# Minibinder variants against a Streptomyces Knr4/Smi1-like protein

The starting design was a 65-residue minibinder whose three helices all met the target, a Knr4/Smi1-like domain-containing protein from Streptomyces.

Target: MWIERIAEATHWEPLRLDIPWNSVEEDLGTPLPEDYKKLAETFGKGEFSEFLRVFTVDATRQFDLVRIWKKFLDGGPESGPDPAFKPYRMYRPGQRGLIPWAFGEMKCSYFWLASADEDPASWPIVTQGDPYPWHEVNMSTSEFVCRVLTDPDFEPFSIARLFPEPDFYPMD

Starting design: SRLESLKEQLRETKRAYDAYLKETAPEDDIIMKFFGDDKKDPRRRELFERYFFLRDQILEEVDSQ

This is the structural model for those sequences.
């Protein structure tokens, strides 16, 4: 339902990509939300409304969820996570924490607050940058993406007001 | 119009930020630069702050129409 609304709003013809989620979920040590996986299979690699880039499995590495997650675990130039993500920890098997699943331009970041012991459908969405500071939202990934792109009254988010005509630009 | 001018300035600032990141970030660290702390680089911080200033002006303009 939500994914169909996103495709309609962006005038996107849905794809049916075959993404190897088993290896992604094995690397992470947890299943991922089913609606996120469907969203990635429907759109593939690209950018919503000149702003939102949802991670997938990506050989070029710029949109690869596991690579980005591992980069955060390995830390920045000084060996360790950047403390700018306080008060949150990064997800590890056995540690509740952030899994990055999308980013926007100018350091807008979108995470799940994930635990391997919880149903992935129940993970809150955690955002930083739009809005600033950190926000937690109890909402499915597909509903969140639909509303942040199409609902100018979805406070406190600003994408739909800044870009009132949603689109999707595919990227190689 | 003022709104269109602000949007063009926002796009220009975004392009300048992206160009600066590509110029100054190692290829392997570009994702970390998007998520990293701008406070350690005054040039990135200036562009980041200008972007959000313009965003706030655009939202104020939209809300006033």
């Amino acid at each position: 339902m939500w994914i169909e609304r996103i495709a309609e709003a962006t005038h996107w013809e849905p794809l049916r990509l075959d993404i190897p989620w088993n290896s992604v979920e094995e690397d992470l040590g947890t299943p991922l939300p089913e609606d996120y996986k469907k969203l990635a299979e429907t759109f593939g690699k690209g950018e919503f409304s000149e702003f939102l880039r949802v991670f997938t499995v990506d050989a070029t590495r710029q949109f690869d969820l596991v690579r980005i997650w591992k980069k955060f675990l390995d830390g920045g130039p000084e060996s360790g996570p950047d403390p700018a993500f306080k008060p949150y920890r990064m997800y590890r098997p056995g540690q509740r924490g952030l899994i990055p699943w999308a980013f926007g331009e100018m350091k807008c970041s979108y995470f799940w607050l994930a635990s391997a012991d919880e149903d992935p459908a129940s993970w809150p969405i955690v955002t930083q940058g739009d809005p600033y500071p950190w926000h937690e939202v109890n909402m499915s990934t597909s509903e969140f993406v639909c509303r942040v792109l199409t609902d100018p009254d979805f406070e406190p988010f600003s994408i739909a007001r800044l870009f009132p005509e949603p689109d999707f630009y595919p990227m190689d | 119009s003022r709104l269109e001018s602000l949007k063009e300035q926002l796009r220009e600032t975004k392009r300048a930020y992206d160009a600066y990141l590509k110029e100054t970030a190692p290829e392997d660290d570009i994702i970390m630069k998007f998520f990293g702390d701008d406070k350690k680089d005054p040039r990135r911080r200036e562009l980041f702050e200008r972007y959000f200033f313009l965003r706030d002006q655009i939202l104020e303009e939209v809300d006033s129409q």

The binder's Tyr17, Phe48, Tyr51 and Phe52 gathered around Met106 in a target loop, while Arg55, Ile58 and Leu59, further along helix 3, covered target Leu162. On helix 2, Phe34 rested against target Phe103, and the following loop reached target Lys107. Whether each edit raised or lowered binding was computed, as were all the structures, and nothing was measured.

## 1. V62I

Val62, near the end of binder helix 3, had no lasting contact with the target. The edit was predicted to be tolerated, and the start remained the running best. Ile62 only grazed target Arg161, probably too lightly for the extra carbon to matter.

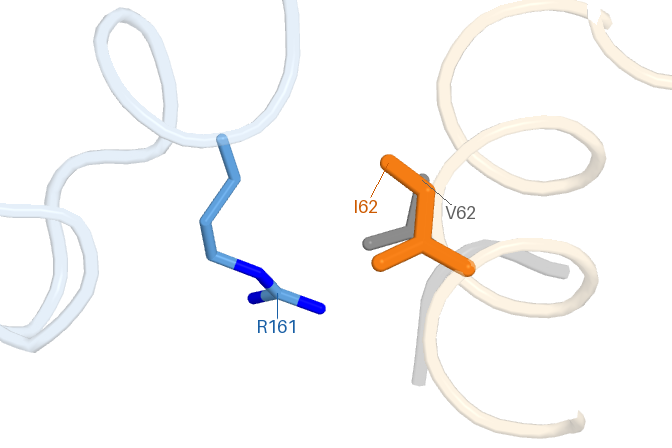
V62I beside target Arg161, with the old side chain in gray, the new one in orange and the target in blue. Here and below, any dashes link polar atoms that lie close in one sampled model; a bond that most other predictions lack is treated as absent in the text.

## 2. D18H+F35N

Asp18 on helix 1 lay near the like charge of target Glu105, and Phe35 on helix 2 leaned on target Phe85. Predicted binding hardly moved, so neither edit was kept. His18 hydrogen-bonded to target Glu105, whereas Asn35 found no regular partner. Relief of the repulsion may have offset the lost aromatic contact.

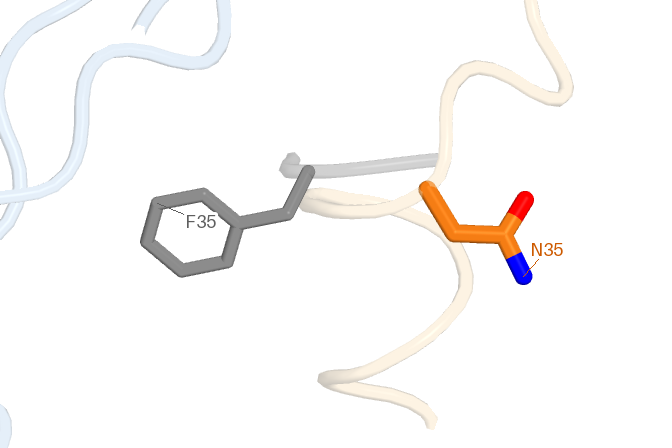
F35N, with the old binder laid onto the new pose and no target residue near enough to draw.

## 3. I31N+Y51V

Ile31 on helix 2 made no consistent target contact, while Tyr51 on helix 3 lay against target Met106. The mutant gave a predicted loss. It could not be placed reliably on the target, so contacts offered no explanation, although either edit may have removed useful nonpolar surface.

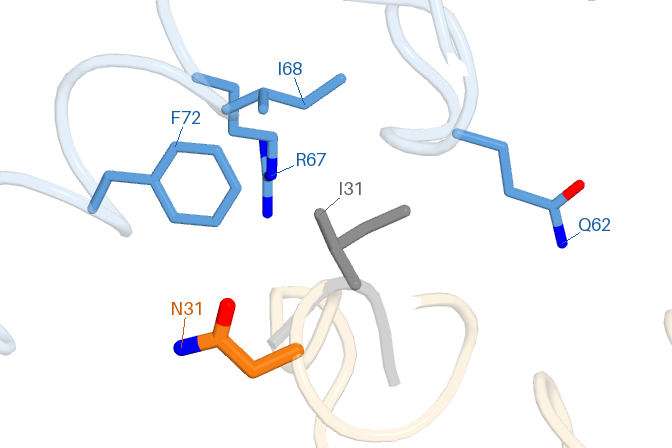
I31N with target Gln62, Arg67, Ile68 and Phe72.

## 4. D38L

Asp38, in the loop after binder helix 2, formed a salt bridge with target Lys107. The edit was predicted to be neutral and was set aside. Leu38 packed against the same lysine, and binder Lys7 gained a hydrogen bond to the backbone of target Leu162. Nonpolar contact could apparently stand in for the charge pair.

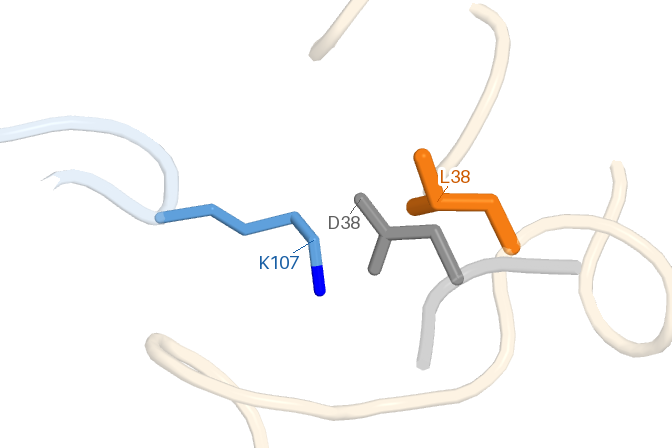
D38L beside target Lys107.

## 5. R44P

Arg44, early in helix 3, held its positive charge close to target Lys107. Proline was predicted to be tolerated, without displacing the running best. Pro44 had no steady partner, and the salt bridge from binder Asp38 to target Lys107 disappeared, perhaps cancelling the benefit of less repulsion.

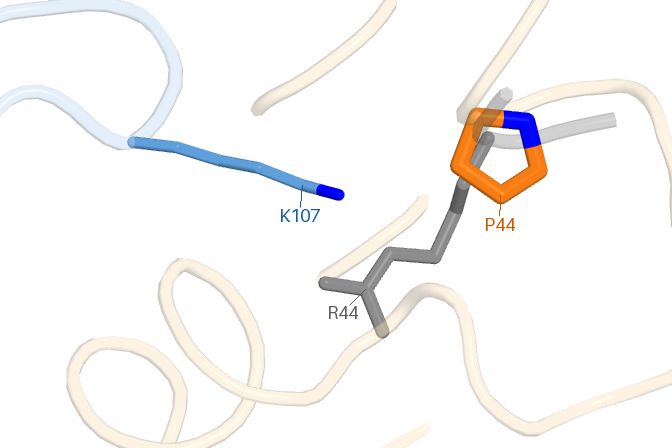
R44P beside target Lys107.

## 6. D37F+Y51H

The binder's loop residue Asp37 had no persistent contact, and Tyr51 touched target Met106. There was no clear predicted change, and the pair was dropped. Phe37 stayed unengaged, while His51 kept the methionine contact and hydrogen-bonded to target Glu105. A smaller, polar ring seemed able to do the tyrosine's job.

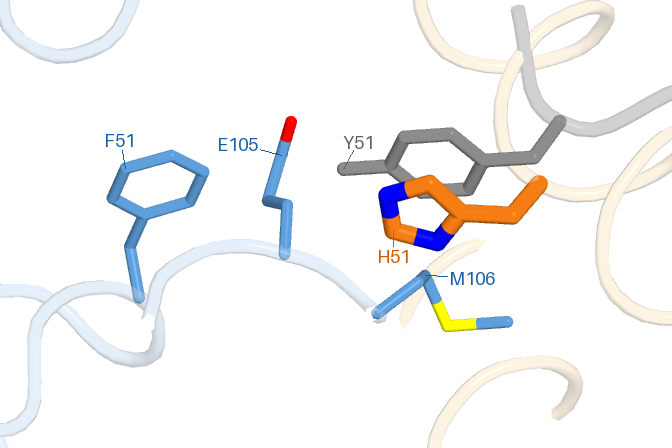
Y51H with target Phe51, Glu105 and Met106.

## 7. K7M+K14Y+G36K

On helix 1, Lys7 brushed target Leu162 and Pro164, and Lys14 hydrogen-bonded to the backbone of target Glu50 while touching Glu105. The backbone of binder Gly36 bonded to target Lys107. Together the edits were predicted to be damaging. No dependable binding arrangement emerged, which left the cause open. Removing a lysine from an acidic patch and restricting a glycine loop were both plausible costs.

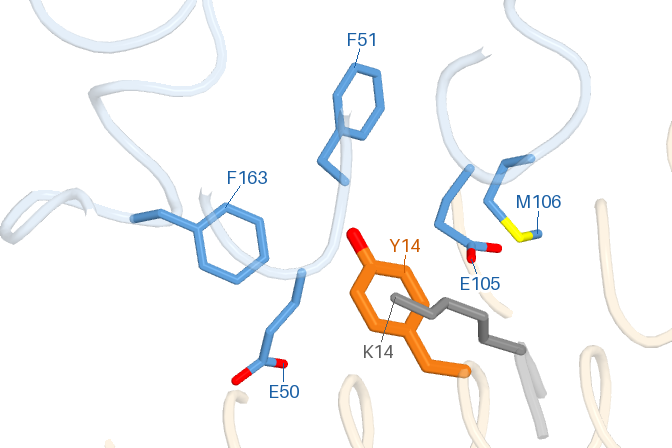
K14Y with target Glu50, Phe51, Glu105, Met106 and Phe163.

## 8. F52M

Phe52 on helix 3 was one of the aromatic side chains around target Met106. This single edit brought a large predicted gain, and the mutant became the running best.

Met52 itself only skimmed target Met106. Elsewhere, the backbone of binder Glu27 bonded to target Arg67, Asp28 formed a salt bridge with target Lys71, and Ile30 met target Gln62. Exchanging a rigid ring for a flexible chain may have let the whole binder settle more favorably.

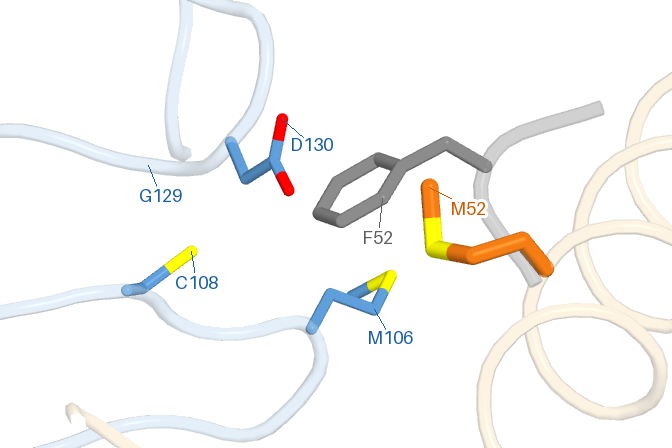
F52M with target Met106, Cys108, Gly129 and Asp130.

## 9. I30T+F34Y

On helix 2 of the new running best, Ile30 touched target Gln62 and Phe34 touched target Phe103. A predicted loss followed. Tyr34 kept its partner, but Thr30 scarcely reached the glutamine, and the binder shifted, with Asp29 replacing Asp28 in the salt bridge to target Lys71. Both edits added hydroxyl groups, which may have suited this largely nonpolar patch poorly.

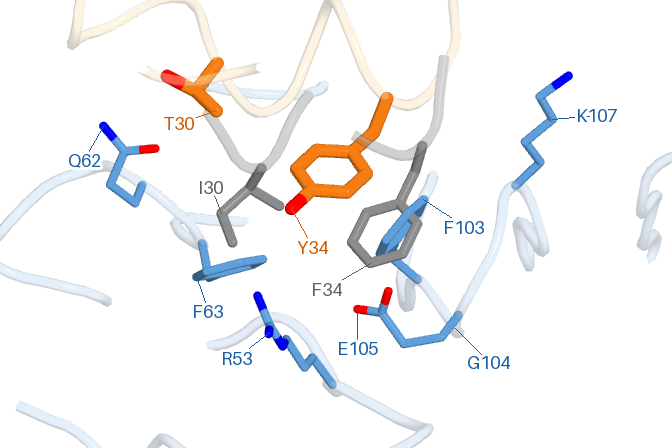
F34Y and I30T with target Arg53, Gln62, Phe63, Phe103, Glu105 and Lys107.

## 10. K14A+I31E+R55I

Binder Lys14 formed a salt bridge with target Glu47 and also contacted Glu50 and Glu105. Ile31 lay against target Lys71, and Arg55 against target Leu162. The combination was predicted to be severely damaging.

Ala14 lost the lysine's contacts, although Glu31 paired with target Arg67 and Ile55 met target Met106 and Leu162. The new salt bridge probably could not repay the cost of leaving the acidic patch or of putting a charge near nonpolar target residues.

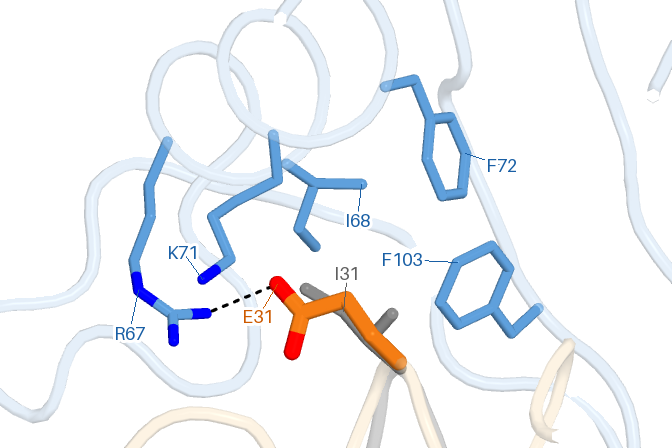
I31E with target Arg67, Ile68, Lys71, Phe72 and Phe103.

## 11. P26D+D29E+I31P

Around the start of helix 2, Pro26 lightly touched target Gln62, Asp29 hydrogen-bonded to it, and Ile31 rested on target Lys71. The predicted loss was large. Asp26 and Glu29 held no stable contacts, and the binder moved so that Pro31 met target Gln62 and Ile30 met target Lys71. Relocating a proline from the loop into the helix may have reshaped this segment.

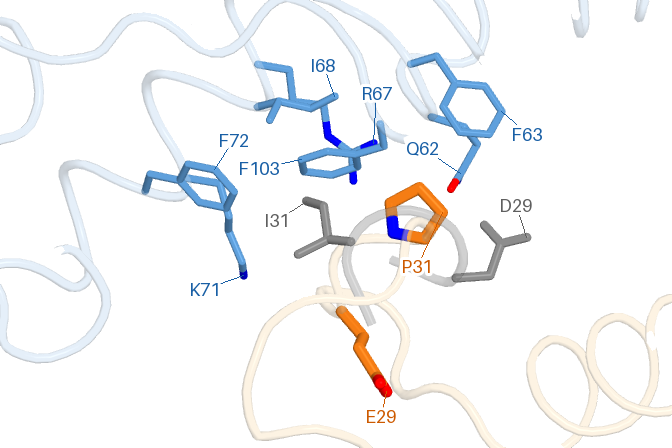
I31P and D29E with target Gln62, Phe63, Arg67, Ile68, Lys71, Phe72 and Phe103.

## 12. I58W+V62Q

Late in helix 3, Ile58 packed against target Leu162 and Val62 just reached target Arg161. The pair was predicted to be damaging. Trp58 still touched the leucine and Gln62 bonded to the arginine's backbone, but more distant contacts were lost, including binder Glu27 to target Arg67. The bulky tryptophan may have disturbed the fit, though it was not tested alone.

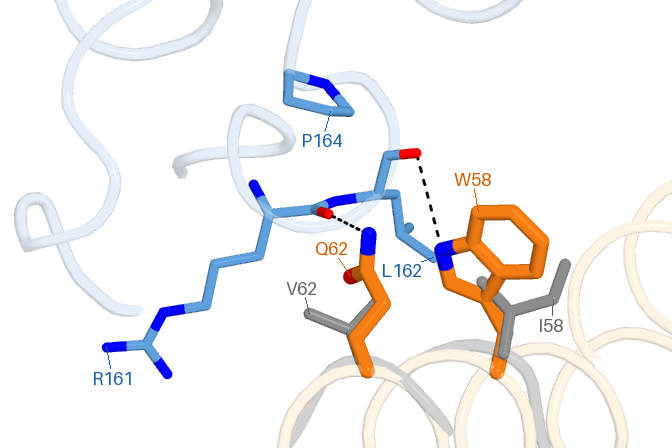
I58W and V62Q with target Arg161, Leu162 and Pro164.

## 13. D38P+F48Y

Binder Asp38 paired with target Lys107, and Phe48 on helix 3 lay across target Met106 and Lys107. This mutant was predicted to be advantageous, and both edits joined F52M in the running best.

Pro38 packed against the lysine. Tyr48 retained the ring's contacts and added a hydrogen bond to target Asp130. That bond, a loop stiffened by proline, or both could account for the gain.

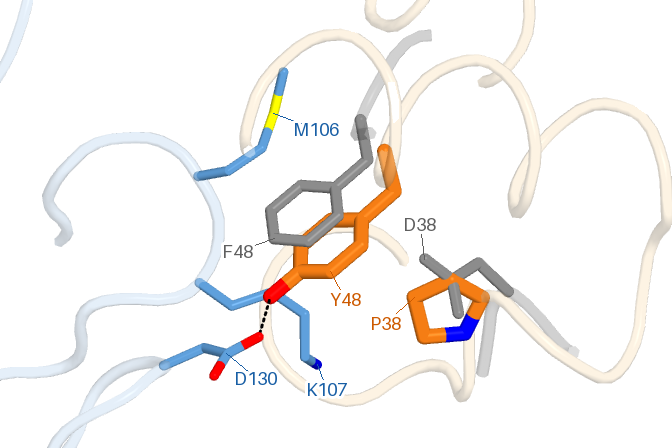
F48Y and D38P with target Met106, Lys107 and Asp130.

## 14. E27G+M52F

The binder's loop residue Glu27 made a salt bridge with target Arg61 and a backbone hydrogen bond to target Arg67, while Met52 now touched target Asp130. The result was a large predicted loss. Gly27 made only glancing contact with target Arg67, Phe52 returned to target Met106, and binder Gly36 lost its bond to target Lys107. This mutant alone could not separate the two edits.

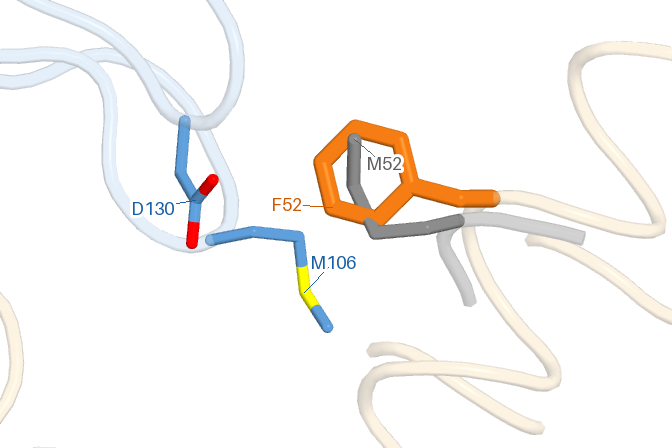
M52F with target Met106 and Asp130.

## 15. M32N+F34M

On helix 2, Met32 touched target Pro77 and Glu78, and Phe34 met target Phe103 while its backbone bonded to target Lys107. The edits were predicted to be tolerated but were not carried forward. Asn32 disengaged, whereas Met34 kept both contacts and added target Phe55 and Phe72. A flexible hydrophobic chain appeared adequate for this aromatic pocket.

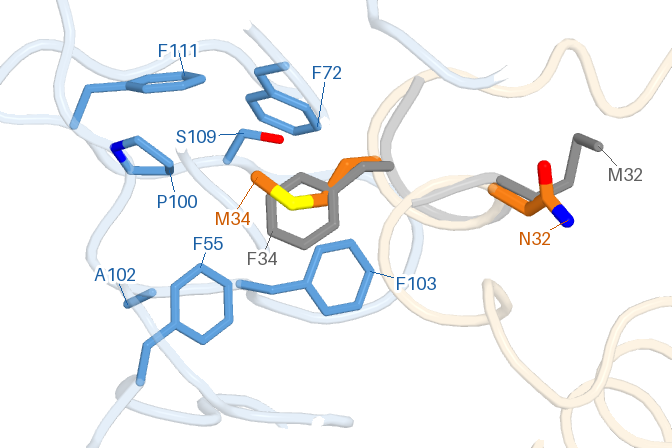
F34M and M32N with target Phe55, Phe72, Pro100, Ala102, Phe103, Ser109 and Phe111.

## 16. M52F

Binder Met52, which lay against target Asp130, was the only residue changed. Phenylalanine was predicted to be highly damaging. The ring again pressed on target Met106, and the bond from binder Gly36 to target Lys107 again vanished. This edit was therefore enough to explain the loss in mutant 14, possibly because the ring hindered seating of the binder's loop.

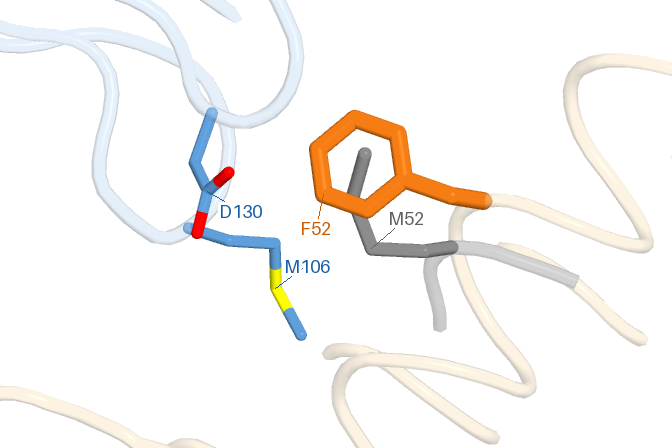
M52F beside target Met106 and Asp130.

## 17. I31L+R44V+Y51I

Binder Ile31 now nestled among target Ile68, Lys71, Phe72 and Pro77. Arg44 paired with target Glu78, and Tyr51 covered target Glu105 and Met106. The three edits produced a large predicted loss.

Leu31 kept only the lysine, Ile51 only the methionine, and Val44 no steady partner. Binder Lys14 also lost its salt bridges to target Glu47 and Glu105. Thinner contact at several sites was the likely cause.

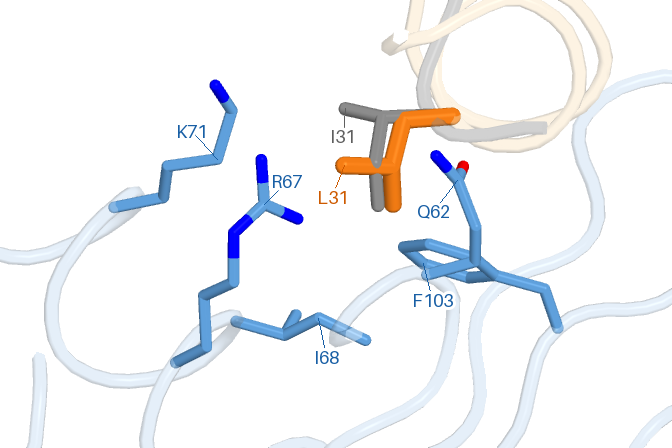
I31L, with the old binder laid onto the new pose, among target Gln62, Arg67, Ile68, Lys71 and Phe103.

## 18. M52Y

Met52, still beside target Asp130 in the running best, became tyrosine. This was a predicted loss, though a smaller one than with phenylalanine. Tyr52 lay on target Met106, and binder Lys14 and Lys33 lost their salt bridges to target Glu105, even as helix 2 gained packing. With or without a hydroxyl, a ring seemed to fit here less well than methionine.

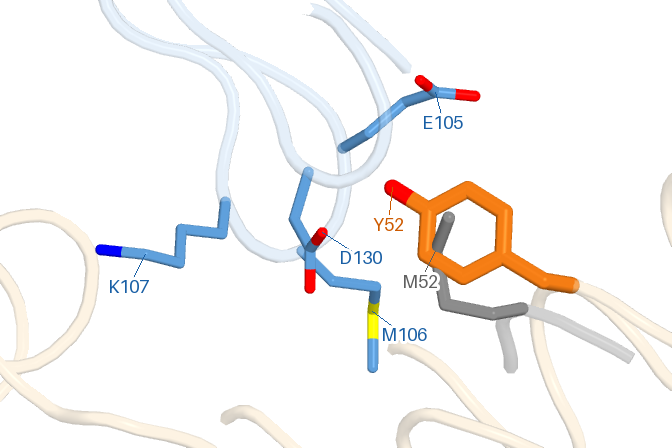
M52Y with target Glu105, Met106, Lys107 and Asp130.

## 19. K7R+E27G+I30V

Binder Lys7 bonded to the backbone of target Leu162 and touched Phe163. Glu27 engaged target Arg61 and Arg67, and Ile30 rested on target Gln62. A predicted gain made this mutant the running best.

Arg7 hydrogen-bonded to the backbones of target Arg161 and Leu162. Gly27 gave up the glutamate's bonds, but Val30 made a backbone bond to target Gln62 and reached target Phe63 and Phe103. The smaller residues may have let helix 2 sit closer, and arginine offered more hydrogen-bond donors, but no edit could be credited alone.

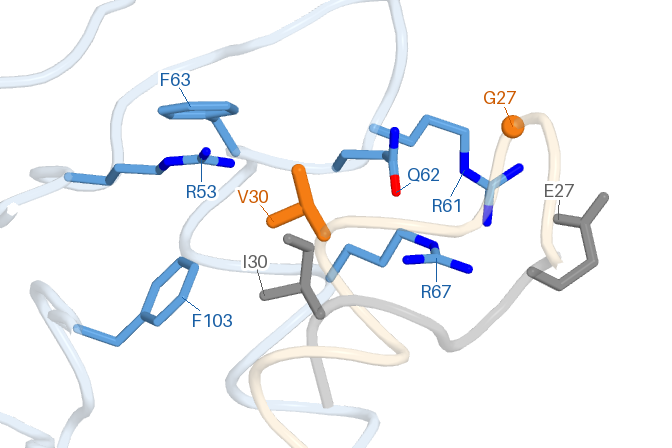
I30V and E27G with target Arg53, Arg61, Gln62, Phe63, Arg67 and Phe103.

## The final design

Mutant 19 was the best overall, with a large predicted gain over the start. It carried K7R+E27G+I30V+D38P+F48Y+F52M.

Final sequence: SRLESLREQLRETKRAYDAYLKETAPGDDVIMKFFGDPKKDPRRRELYERYMFLRDQILEEVDSQ

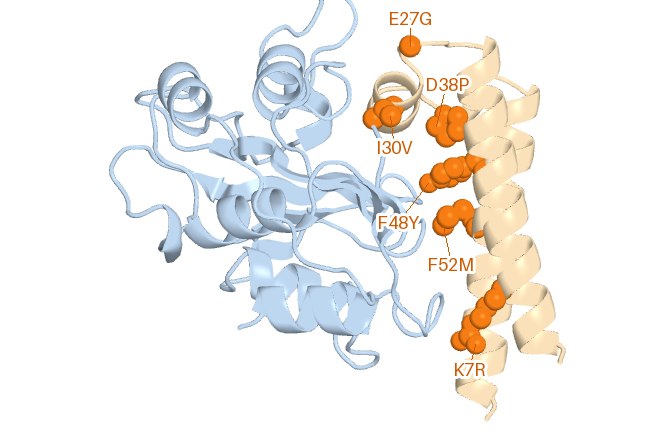
The whole final complex, with the target in pale blue, the binder in pale orange and side chains that differ from the start as orange spheres.

## What this target wants from a binder

The predictions favored a mix of rings and a flexible chain around target Met106. The clearest preference was for methionine over phenylalanine or tyrosine at binder position 52. Tyr48 reached target Asp130 and was favored together with Pro38. Position 51 appeared to need a ring, since histidine was tolerated while valine and isoleucine occurred only in combinations predicted to be damaging.

On helix 2, the predictions favored hydrophobic Val30, Ile31 and Phe34 facing the target's Phe103 and its helix from Arg67 to Phe72, with methionine an acceptable alternative at binder position 34. On helix 1, Lys14 supplied a positive charge among target Glu47, Glu50 and Glu105. Arg7 bonded to the target backbone around Leu162, whose side chain was covered by binder Arg55, Ile58 and Leu59.

Besides rings at position 52, the predictions disfavored mutants with a polar residue or proline at 31, hydroxyls at both 30 and 34, no lysine at 14, or tryptophan at 58, although all of these came from combined edits. Salt bridges from binder positions 27 and 38 appeared dispensable, and a new polar contact did not by itself ensure a predicted gain.